User: What surface does this antibody Fv cover on phosphoribosyl-ATP pyrophosphatase from Sediminitomix flava?

Target: MMEKNFAFSAQEGFRGAILQNYKTKQLLGIIYIAIDSLEELTLGQDIPVSANEKGKLIKIHHHNSQDSILLEVDSTSESTFEKEVNEKAGFIDYLSEIIADRKKADPSSSYTSSLFAKGINKVAQKVGEEAVEIVIEAKDDNKDLFMGEAADLLYHYLVLLEAKDYKLHEVIEVLEARHK

Starting Fv: VH: QVQLVQSGAEVKKPGSSVKVSCKASGGKFSIKNISWVRQAPGQGLEWMGWINTNLGKTNYAQKFQGRVIITADESSNTAYMELNSLKSEDTAVYYCAKGPSVIGFGPKPIGGGYIYIWGQGTMVTVSS VL: DIVLTQTPLSLPVSLGDQASISCRSSQSLLHSDGNTYLHWYLQKPGQSPKLLIYKVSNRFSGVPDRFSGSGSGTDFTLKISRVEAEDLGVYFCSQSLQGGPITFGAGTKLELK

In silico complex, binder last:
């Protein structure tokens, strides 16, 4: 059953909206929104992701050409795109935002906030400790343990970047330049 | 190569306290996630609680709440379990045990890890 | 607390026999992250427990392939295809669904007939 202001296929008087998971940055799919309803979108409202699933509207991005919009939603829905195209690597950007918020927060509010309060030497020490631990797990064949230490290393690496007031994209730009 | 190396056996009187140490040795292991488990003679395994230094959290089994204190000293790579107000029923072998890293950032409960390194055990005998 | 019930409590065998140990949980051990948090340990006489199987069916490093775990939800099984002398001891199932409290089954003693 099609809602009056939303559709799941293109039709006259409607504009395409790309749906994106606001945490993983996965593309969830495409819906169509009645043009008259576009200015009525409000943060926090329910957006139909599929016939049976909805997501809370978190952020609206307008396309430069005005042809379409991008909606970030809080949803547990699976993507309608192939898995190979839509991996969860974008979760790292969401993590970086959380880490930046914790840098500003009260040191007692989280482990990460307390690390920032202890200073750059402690943060750098944690990166070194995790690097040693992943090397140890690399010499074993337990994938579960290896992934745990890999996640710890990646997390503390992102904390170190934030402690230096550097952004992850600056590192990616270095890697990209080397690839060219 | 592990190991978790625990302090030696102790004999205690009822009403006293015991503090068992657990040191990670043989490498650069971190004591990030340490559980304490006890085993009374001829009995099964009983979980007492854990400490997770990455989360800055402890969790105690209800039975031991108020009597057990679990701490860790990262600089010496040593965890401690203190059990107060000892009774004869507390006579047991006490194990420290390491699990994998468990990190969660959201509101949902995180699944716990299995235990993959066990200390050698510390016999604590409580007798009058 | 989640109760784990092991059967049998004693399992006499001859070397070379197949052995099967059951563990039943008072509630599902399936977590919202898609993992099932049921594990198996072996405690040999005079030794600390050692991990055999984690998350239902995964053999830990160095565990022989004659050990296998299966099950889902509330019902789980550990199998030993050909019992060897080094396999004798007490087997415990354990759950870690909520990160605490961790609970254990009462144990199954695998012993020679």
């Amino acid at each position: 059953m099609m809602e009056k202001n939303f559709a799941f296929s293109a039709q006259e008087g409607f504009r395409g909206a790309i749906l994106q998971n606001y945490k993983t940055k996965q593309l969830l799919g495409i819906i169509y929104i009645a043009i008259d309803s576009l200015e009525e979108l409000t943060l926090g409202q329910d957006i139909p992701v599929s016939a049976n699933e909805k997501g809370k509207l978190i952020k609206i991005h307008h396309h430069n050409s005005q042809d379409s919009i991008l909606l970030e939603v809080d949803s547990t829905s699976e993507s309608t795109f192939e898995k190979e195209v839509n991996e969860k690597a974008g979760f790292i950007d969401y993590l970086s935002e959380i880490i930046a918020d914790r840098k500003k927060a009260d040191p007692s509010s989280s482990y990460t906030s307390s690390l920032f309060a202890k200073g750059i030497n402690k943060v750098a020490q944690k990166v070194g400790e995790e690097a040693v631990e992943i090397v140890i797990e690399a010499k074993d064949d337990n994938k579960d343990l290896f992934m745990g230490e890999a996640a710890d290393l990646l997390y503390h690496y992102l904390v170190l970047l934030e402690a230096k007031d550097y952004k992850l994209h600056e590192v990616i730009e270095v890697l990209e330049a080397r690839h060219k | 190569q592990v190991q978790l190396v625990q302090s030696g056996a102790e004999v205690k009187k009822p009403g006293s306290s015991v503090k068992v140490s657990c040191k990670a040795s043989g490498g650069k292991f971190s004591i990030k996630n340490i559980s304490w488990v006890r085993q009374a003679p001829g009995q099964g395994l009983e979980w007492m609680g854990w400490i997770n230094t990455n989360l800055g959290k402890t969790n105690y089994a209800q039975k031991f709440q108020g009597r057990v204190i679990i701490t860790a000293d990262e600089s010496s790579n040593t965890a401690y379990m203190e059990l107060n107000s000892l009774k004869s029923e507390d006579t047991a072998v006490y194990y420290c045990a390491k699990g994998p890293s468990v990190i969660g950032f959201g509101p949902k409960p995180i699944g716990g890890g299995y235990i993959y390194i066990w200390g050698q055990g510390t016999m604590v005998t409580v007798s009058s | 607390d989640i109760v784990l019930t092991q059967t049998p409590l004693s399992l006499p065998v001859s070397l070379g026999d197949q052995a099967s140990i059951s563990c039943r949980s008072s509630q599902s051990l399936l977590h919202s992250d898609g993992n099932t948090y049921l594990h198996w340990y072996l405690q040999k006489p005079g030794q600390s427990p050692k991990l055999l199987i984690y998350k239902v069916s995964n053999r830990f490093s160095g565990v022989p392939d004659r050990f296998s775990g299966s099950g889902s939800g509330t019902d789980f099984t550990l199998k030993i295809s050909r019992v060897e002398a080094e396999d004798l001891g007490v087997y415990f199932c354990s759950q870690s669904l909520q990160g605490g409290p961790i609970t254990f089954g009462a144990g199954t003693k695998l012993e020679l007939k």

Model: It covers a largely helical, acidic surface with exposed hydrophobic side chains, plus an adjoining polar loop. All structures and binding effects here are computed and would need confirming by experiment.

Binder residues are marked HC for the heavy chain or LC for the light, numbered sequentially along each chain. The baseline is the best design so far.

User: Would the HC P100R mutant be preferred over the starting baseline for engaging the target?

Model: No, the baseline is predicted to bind far better. HC Pro100, in CDR-H3, rests against target Leu145, and the mutant has no reliable bound arrangement. A long, charged side chain probably suits this hydrophobic spot poorly, despite the acids nearby.

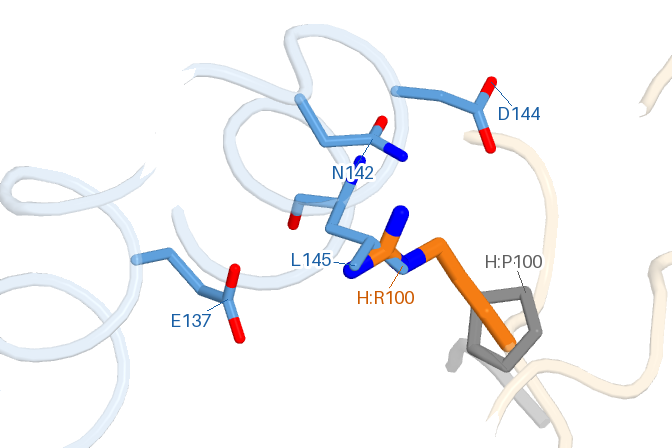
HC P100R is overlaid on the baseline pose, with the old side chain gray, the new one orange, and target Glu137, Asn142, Asp144 and Leu145 blue. Throughout, dashed lines are the polar contacts of just the one model drawn; the description keeps to bonds found in a majority of the models.

User: Is the LC Y54K mutant going to bind the target worse?

Model: Yes, far worse, by prediction. The framework residue LC Tyr54 hydrogen-bonds to target Asn142 and lies against both it and Asp144. With lysine, the Fv cannot be placed confidently. The ring may supply a broad contact that a positive charge cannot replace.

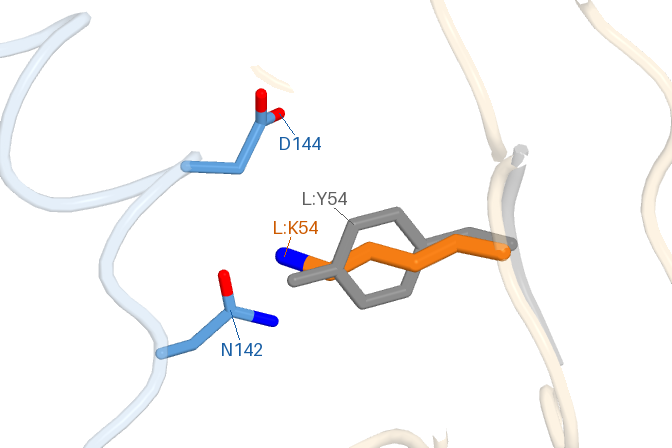
LC Y54K is overlaid on the baseline pose beside target Asn142 and Asp144.

User: Does HC F29Y give better affinity than the baseline has?

Model: No, predicted affinity is about equal, so the baseline stays. This CDR-H1 ring shifts from target Ile136 to Glu129, while LC Ser61 loses its hydrogen bond to target Asp141. The replacement seems to trade contacts without a net gain.

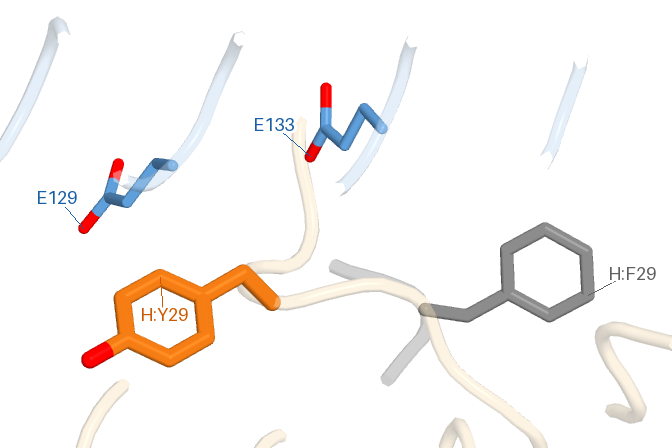
HC F29Y appears near target Glu129 and Glu133, with the baseline overlaid on the new pose.

User: Indicate whether HC Y116D raises, lowers or preserves binding.

Model: It lowers predicted binding sharply. HC Tyr116 in CDR-H3 covers target Leu145, and no dependable pose emerges with aspartate. Likely causes are the lost hydrophobic cover and a negative charge facing an acidic surface.

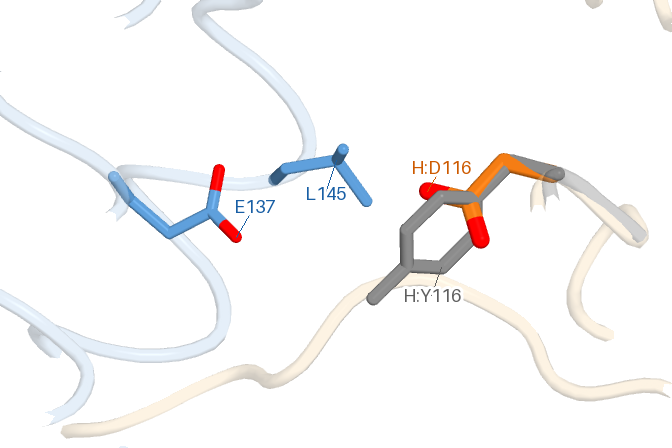
HC Y116D is overlaid on the baseline pose near target Glu137 and Leu145.

User: Does LC S61L weaken the interaction?

Model: Yes, it weakens the modelled interaction. LC Ser61 in CDR-L2 hydrogen-bonds to Asp140 and Asp141 in the target's loop. The mutant's placement is uncertain, but leucine has no hydroxyl to offer these carboxylates, which may explain the decline.

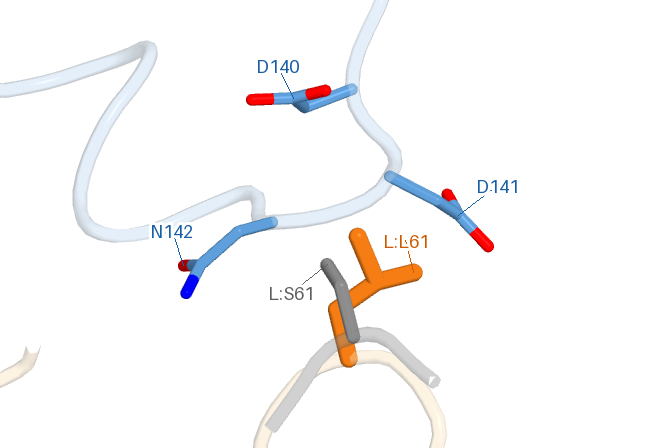
LC S61L is shown with target Asp140, Asp141 and Asn142.

User: Is binding better after HC K28F+F29Y+S30K+I103Y, or not?

Model: Better, yes, in the prediction, and this becomes the baseline. In CDR-H3, HC Ile103 contacts target Asp152. Tyrosine keeps that contact, reaches target Tyr111 and His156, and meets Glu130 with a hydrogen bond.

In CDR-H1, HC Phe28 settles against target Val132, which the lysine only grazes. The ring at HC position 29 moves from target Ile136 to Glu133, and HC Lys30, like the serine, just brushes that glutamate.

Elsewhere, HC Lys32 switches a salt bridge from target Glu149 to Glu129, HC Phe105 gains contact with target Tyr111 and Asp152, and HC Ser101 loses its hydrogen bond to that aspartate. Broader aromatic packing plausibly helps, but no single replacement can take the credit.

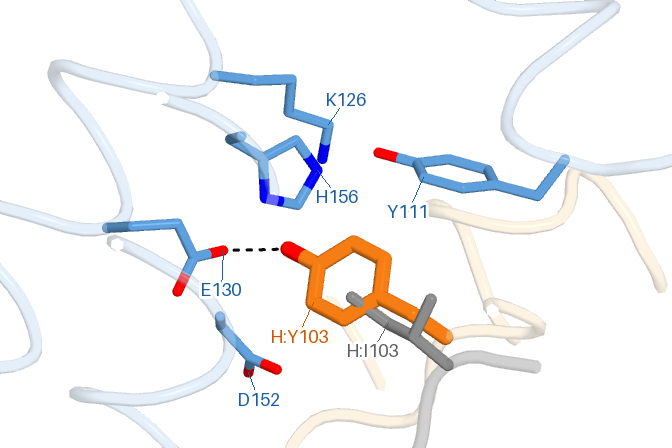
HC I103Y appears among target Tyr111, Lys126, Glu130, Asp152 and His156, with the earlier binder overlaid on the new pose.

User: Would the HC G106F mutant be preferred over this baseline?

Model: Yes, it is predicted to bind better and is carried forward. HC Gly106 in CDR-H3 hardly reaches target Arg102, whereas phenylalanine lies against target Leu95. Covering that nonpolar side chain probably accounts for the gain.

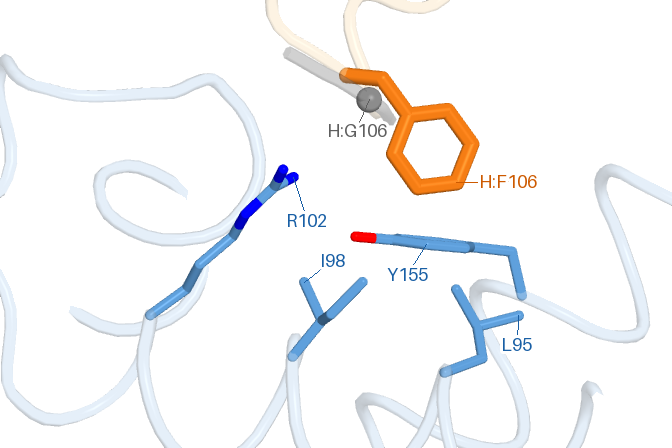
HC G106F is shown with target Leu95, Ile98, Arg102 and Tyr155.

User: Is HC F106I+P107S+Y116R + LC Y54R going to bind worse?

Model: Yes, it is expected to bind far worse. In the baseline, HC Phe106 meets target Leu95, HC Tyr116 meets target Leu145, and LC Tyr54 meets target Asn142 and Asp144, while HC Pro107 in CDR-H3 skims target Arg102. The mutant has no trustworthy pose. Losing three rings may outweigh any attraction of arginine to the acids, though the individual effects cannot be separated.

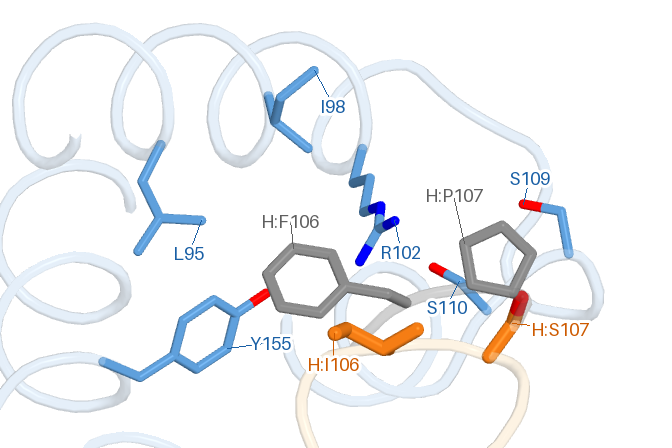
HC F106I+P107S is shown with target Leu95, Ile98, Arg102, Ser109, Ser110 and Tyr155.

User: Does HC G104F + LC Y54K+F60Y+S61T give better affinity than the baseline has?

Model: No, computed affinity is poorer. LC Lys54 keeps the hydrogen bond to target Asn142 and adds a salt bridge to Asp144, but loses the packing against Asn142. In CDR-L2, LC Tyr60 retains the phenylalanine's contact with target Asn142 but not Leu145, and LC Thr61 touches target Asp140 without the serine's hydrogen bond. In CDR-H3, HC Phe104 only grazes target Tyr111, as glycine does. Together, the losses apparently outweigh the new salt bridge.

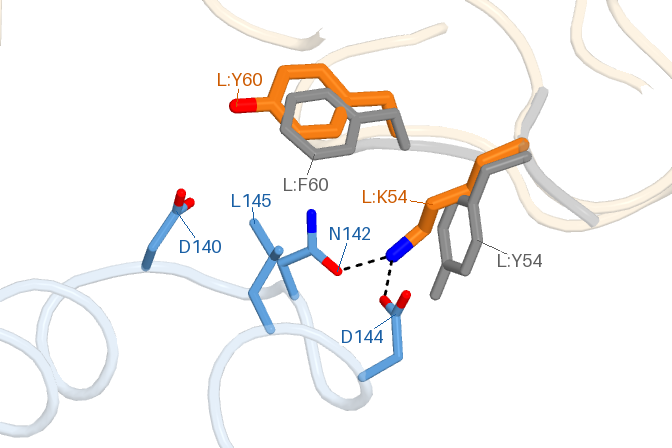
LC Y54K+F60Y is shown with target Asp140, Asn142, Asp144 and Leu145.

User: Does HC G104P raise, lower or preserve binding?

Model: It raises predicted binding and joins the baseline. Proline turns the glycine's glancing contact with target Tyr111 into real packing. Its compact ring seems to fit there in a way phenylalanine does not, and it may also stiffen CDR-H3 in a useful shape.

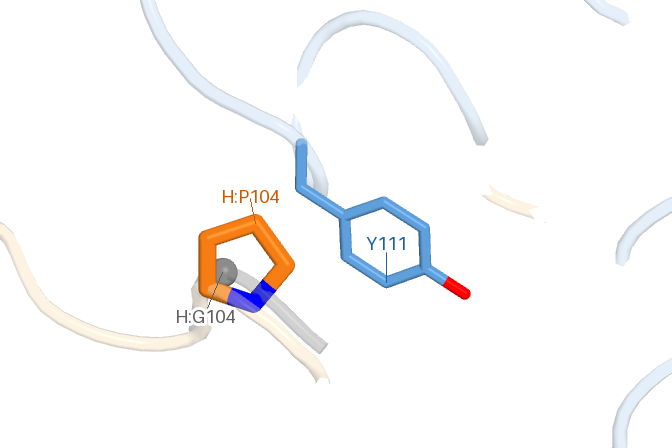
HC G104P is shown beside target Tyr111.

User: Does HC Y103S+F105M+Y114R + LC F60Y weaken the interaction?

Model: Yes, the predicted interaction is much weaker. In the baseline, HC Tyr103 and Phe105 both press against target Tyr111, Asp152 and His156. HC Tyr114, also in CDR-H3, hydrogen-bonds to target Asp144 and shares target Leu145 with LC Phe60. The mutant's contacts cannot be assigned reliably, but removing three rings probably undermines both patches.

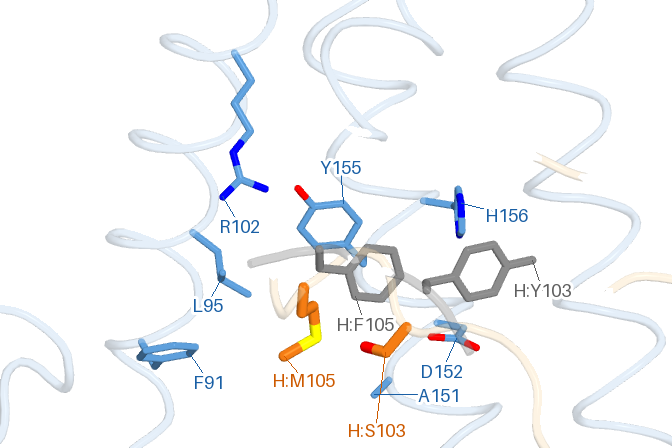
HC Y103S+F105M is shown with target Phe91, Leu95, Arg102, Ala151, Asp152, Tyr155 and His156.

User: Is binding better after HC Y29H+L55I+S101K+Y114G, or not?

Model: No, modelled binding is far worse. HC Lys101 in CDR-H3 forms salt bridges with target Glu130, Glu149 and Asp152, where serine makes little contact. HC Ile55 in CDR-H2 reaches target Tyr111, whereas leucine has no steady partner.

However, HC Gly114 gives up the tyrosine's hold on target Asp144 and Leu145, and HC His29 keeps target Ile136 but loses Glu133. LC Phe60 also leaves target Leu145, and HC Lys30 and Lys32 stop packing against target Glu129. Uncovering that leucine may be the main cost, although this combination cannot establish it.

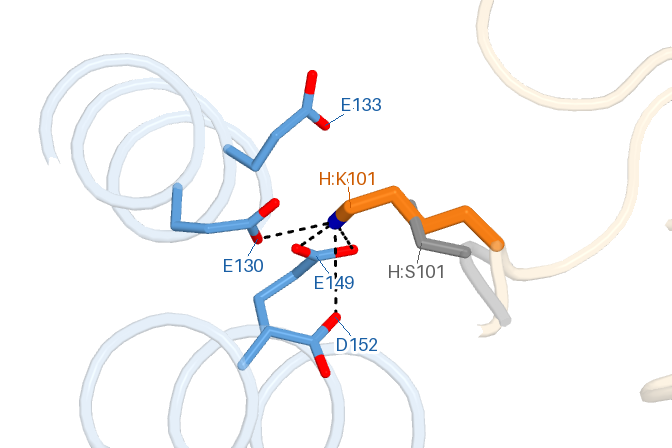
HC S101K is shown with target Glu130, Glu133, Glu149 and Asp152.

User: Would the HC F105W mutant be preferred over the baseline?

Model: No, the baseline is predicted to bind better. Tryptophan keeps this CDR-H3 position's backbone hydrogen bond to target Arg102 and its packing against Tyr111, Asp152, Tyr155 and His156. It even adds a hydrogen bond to target Asp152, so the contacts do not explain the decline.

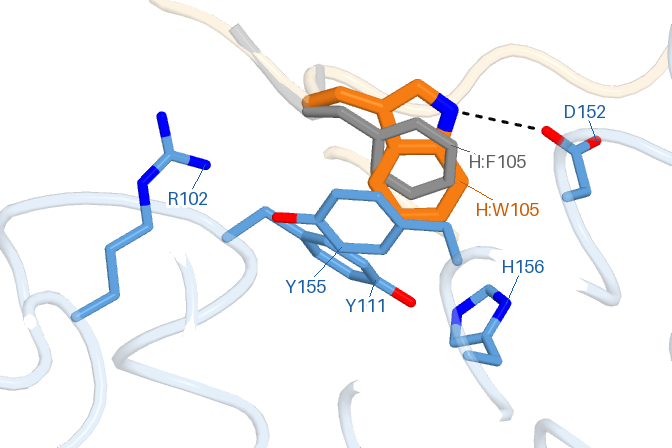
HC F105W is shown with target Arg102, Tyr111, Asp152, Tyr155 and His156.

User: Is HC N54D+P104V+F105M+Y116V going to bind worse?

Model: Yes, far worse, according to the prediction. In the baseline, HC Asn54 in CDR-H2 hydrogen-bonds to target Lys126, HC Pro104 and Phe105 sit against target Tyr111, and HC Tyr116 covers target Leu145. No convincing bound arrangement emerges for the mutant. Lost ring packing is a plausible cause, but no one replacement can be singled out.

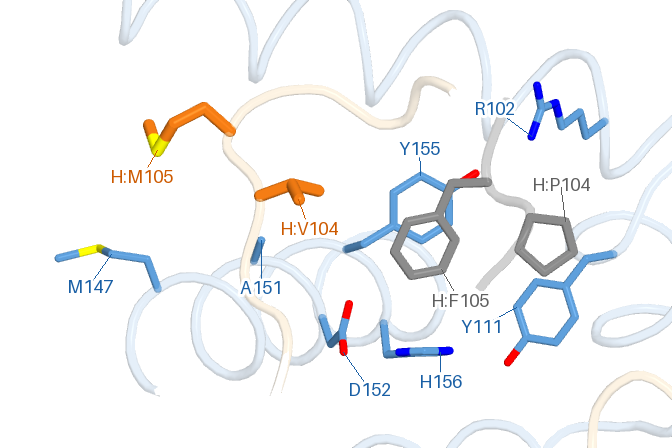
HC P104V+F105M is overlaid on the baseline pose near target Arg102, Tyr111, Met147, Ala151, Asp152, Tyr155 and His156.

User: Which design comes out best overall?

Model: The one carrying HC K28F+F29Y+S30K+I103Y+G104P+G106F, with the LC unchanged. It is predicted to bind far better than the start, with moderate confidence in the modelled interface.

Final Fv: VH: QVQLVQSGAEVKKPGSSVKVSCKASGGFYKIKNISWVRQAPGQGLEWMGWINTNLGKTNYAQKFQGRVIITADESSNTAYMELNSLKSEDTAVYYCAKGPSVYPFFPKPIGGGYIYIWGQGTMVTVSS VL: DIVLTQTPLSLPVSLGDQASISCRSSQSLLHSDGNTYLHWYLQKPGQSPKLLIYKVSNRFSGVPDRFSGSGSGTDFTLKISRVEAEDLGVYFCSQSLQGGPITFGAGTKLELK

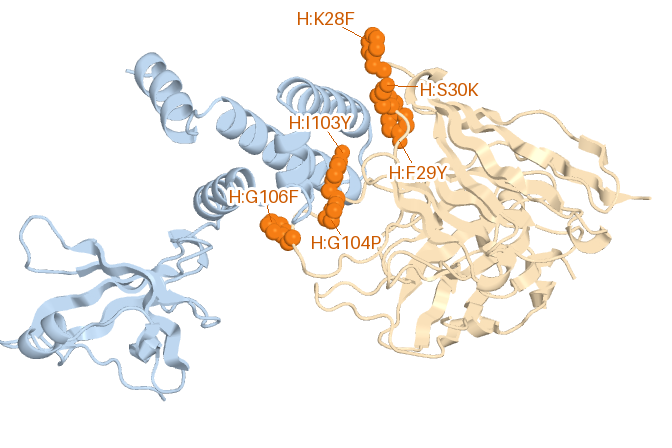
The final complex has the target in pale blue and the binder in pale orange, with side chains that differ from the start as orange spheres.

User: What does this target want from a binder?

Model: The predictions favor rings over two patches. Around target Leu95, Tyr111, Asp152, Tyr155 and His156, they favor proline at HC 104 and phenylalanine at HC 105 and 106, alongside a hydrogen-bonding HC Tyr103. Around target Asn142, Asp144 and Leu145, they favor keeping HC Pro100, Tyr114 and Tyr116, with LC Tyr54 and Phe60. The preferred design also sets HC Phe28 and Tyr29 against target Val132 and Ile136. Support for HC Phe28, Tyr103 and Tyr114 and for LC Phe60 comes only from contacts and combined replacements.

Polar partners complete the modelled interface: HC Lys32 for target Glu129, Glu130 and Glu133, HC Asn54 for target Lys126, LC Lys55 for target Asp144, and the small hydroxyl of LC Ser61 for target Asp140 and Asp141.

The predictions disfavor leucine at LC 61, tryptophan at HC 105 and, above all, charged replacements for the rings around target Asn142 and Leu145. Acidic as this surface is, mutants that gain salt bridges while losing that packing are expected to bind worse.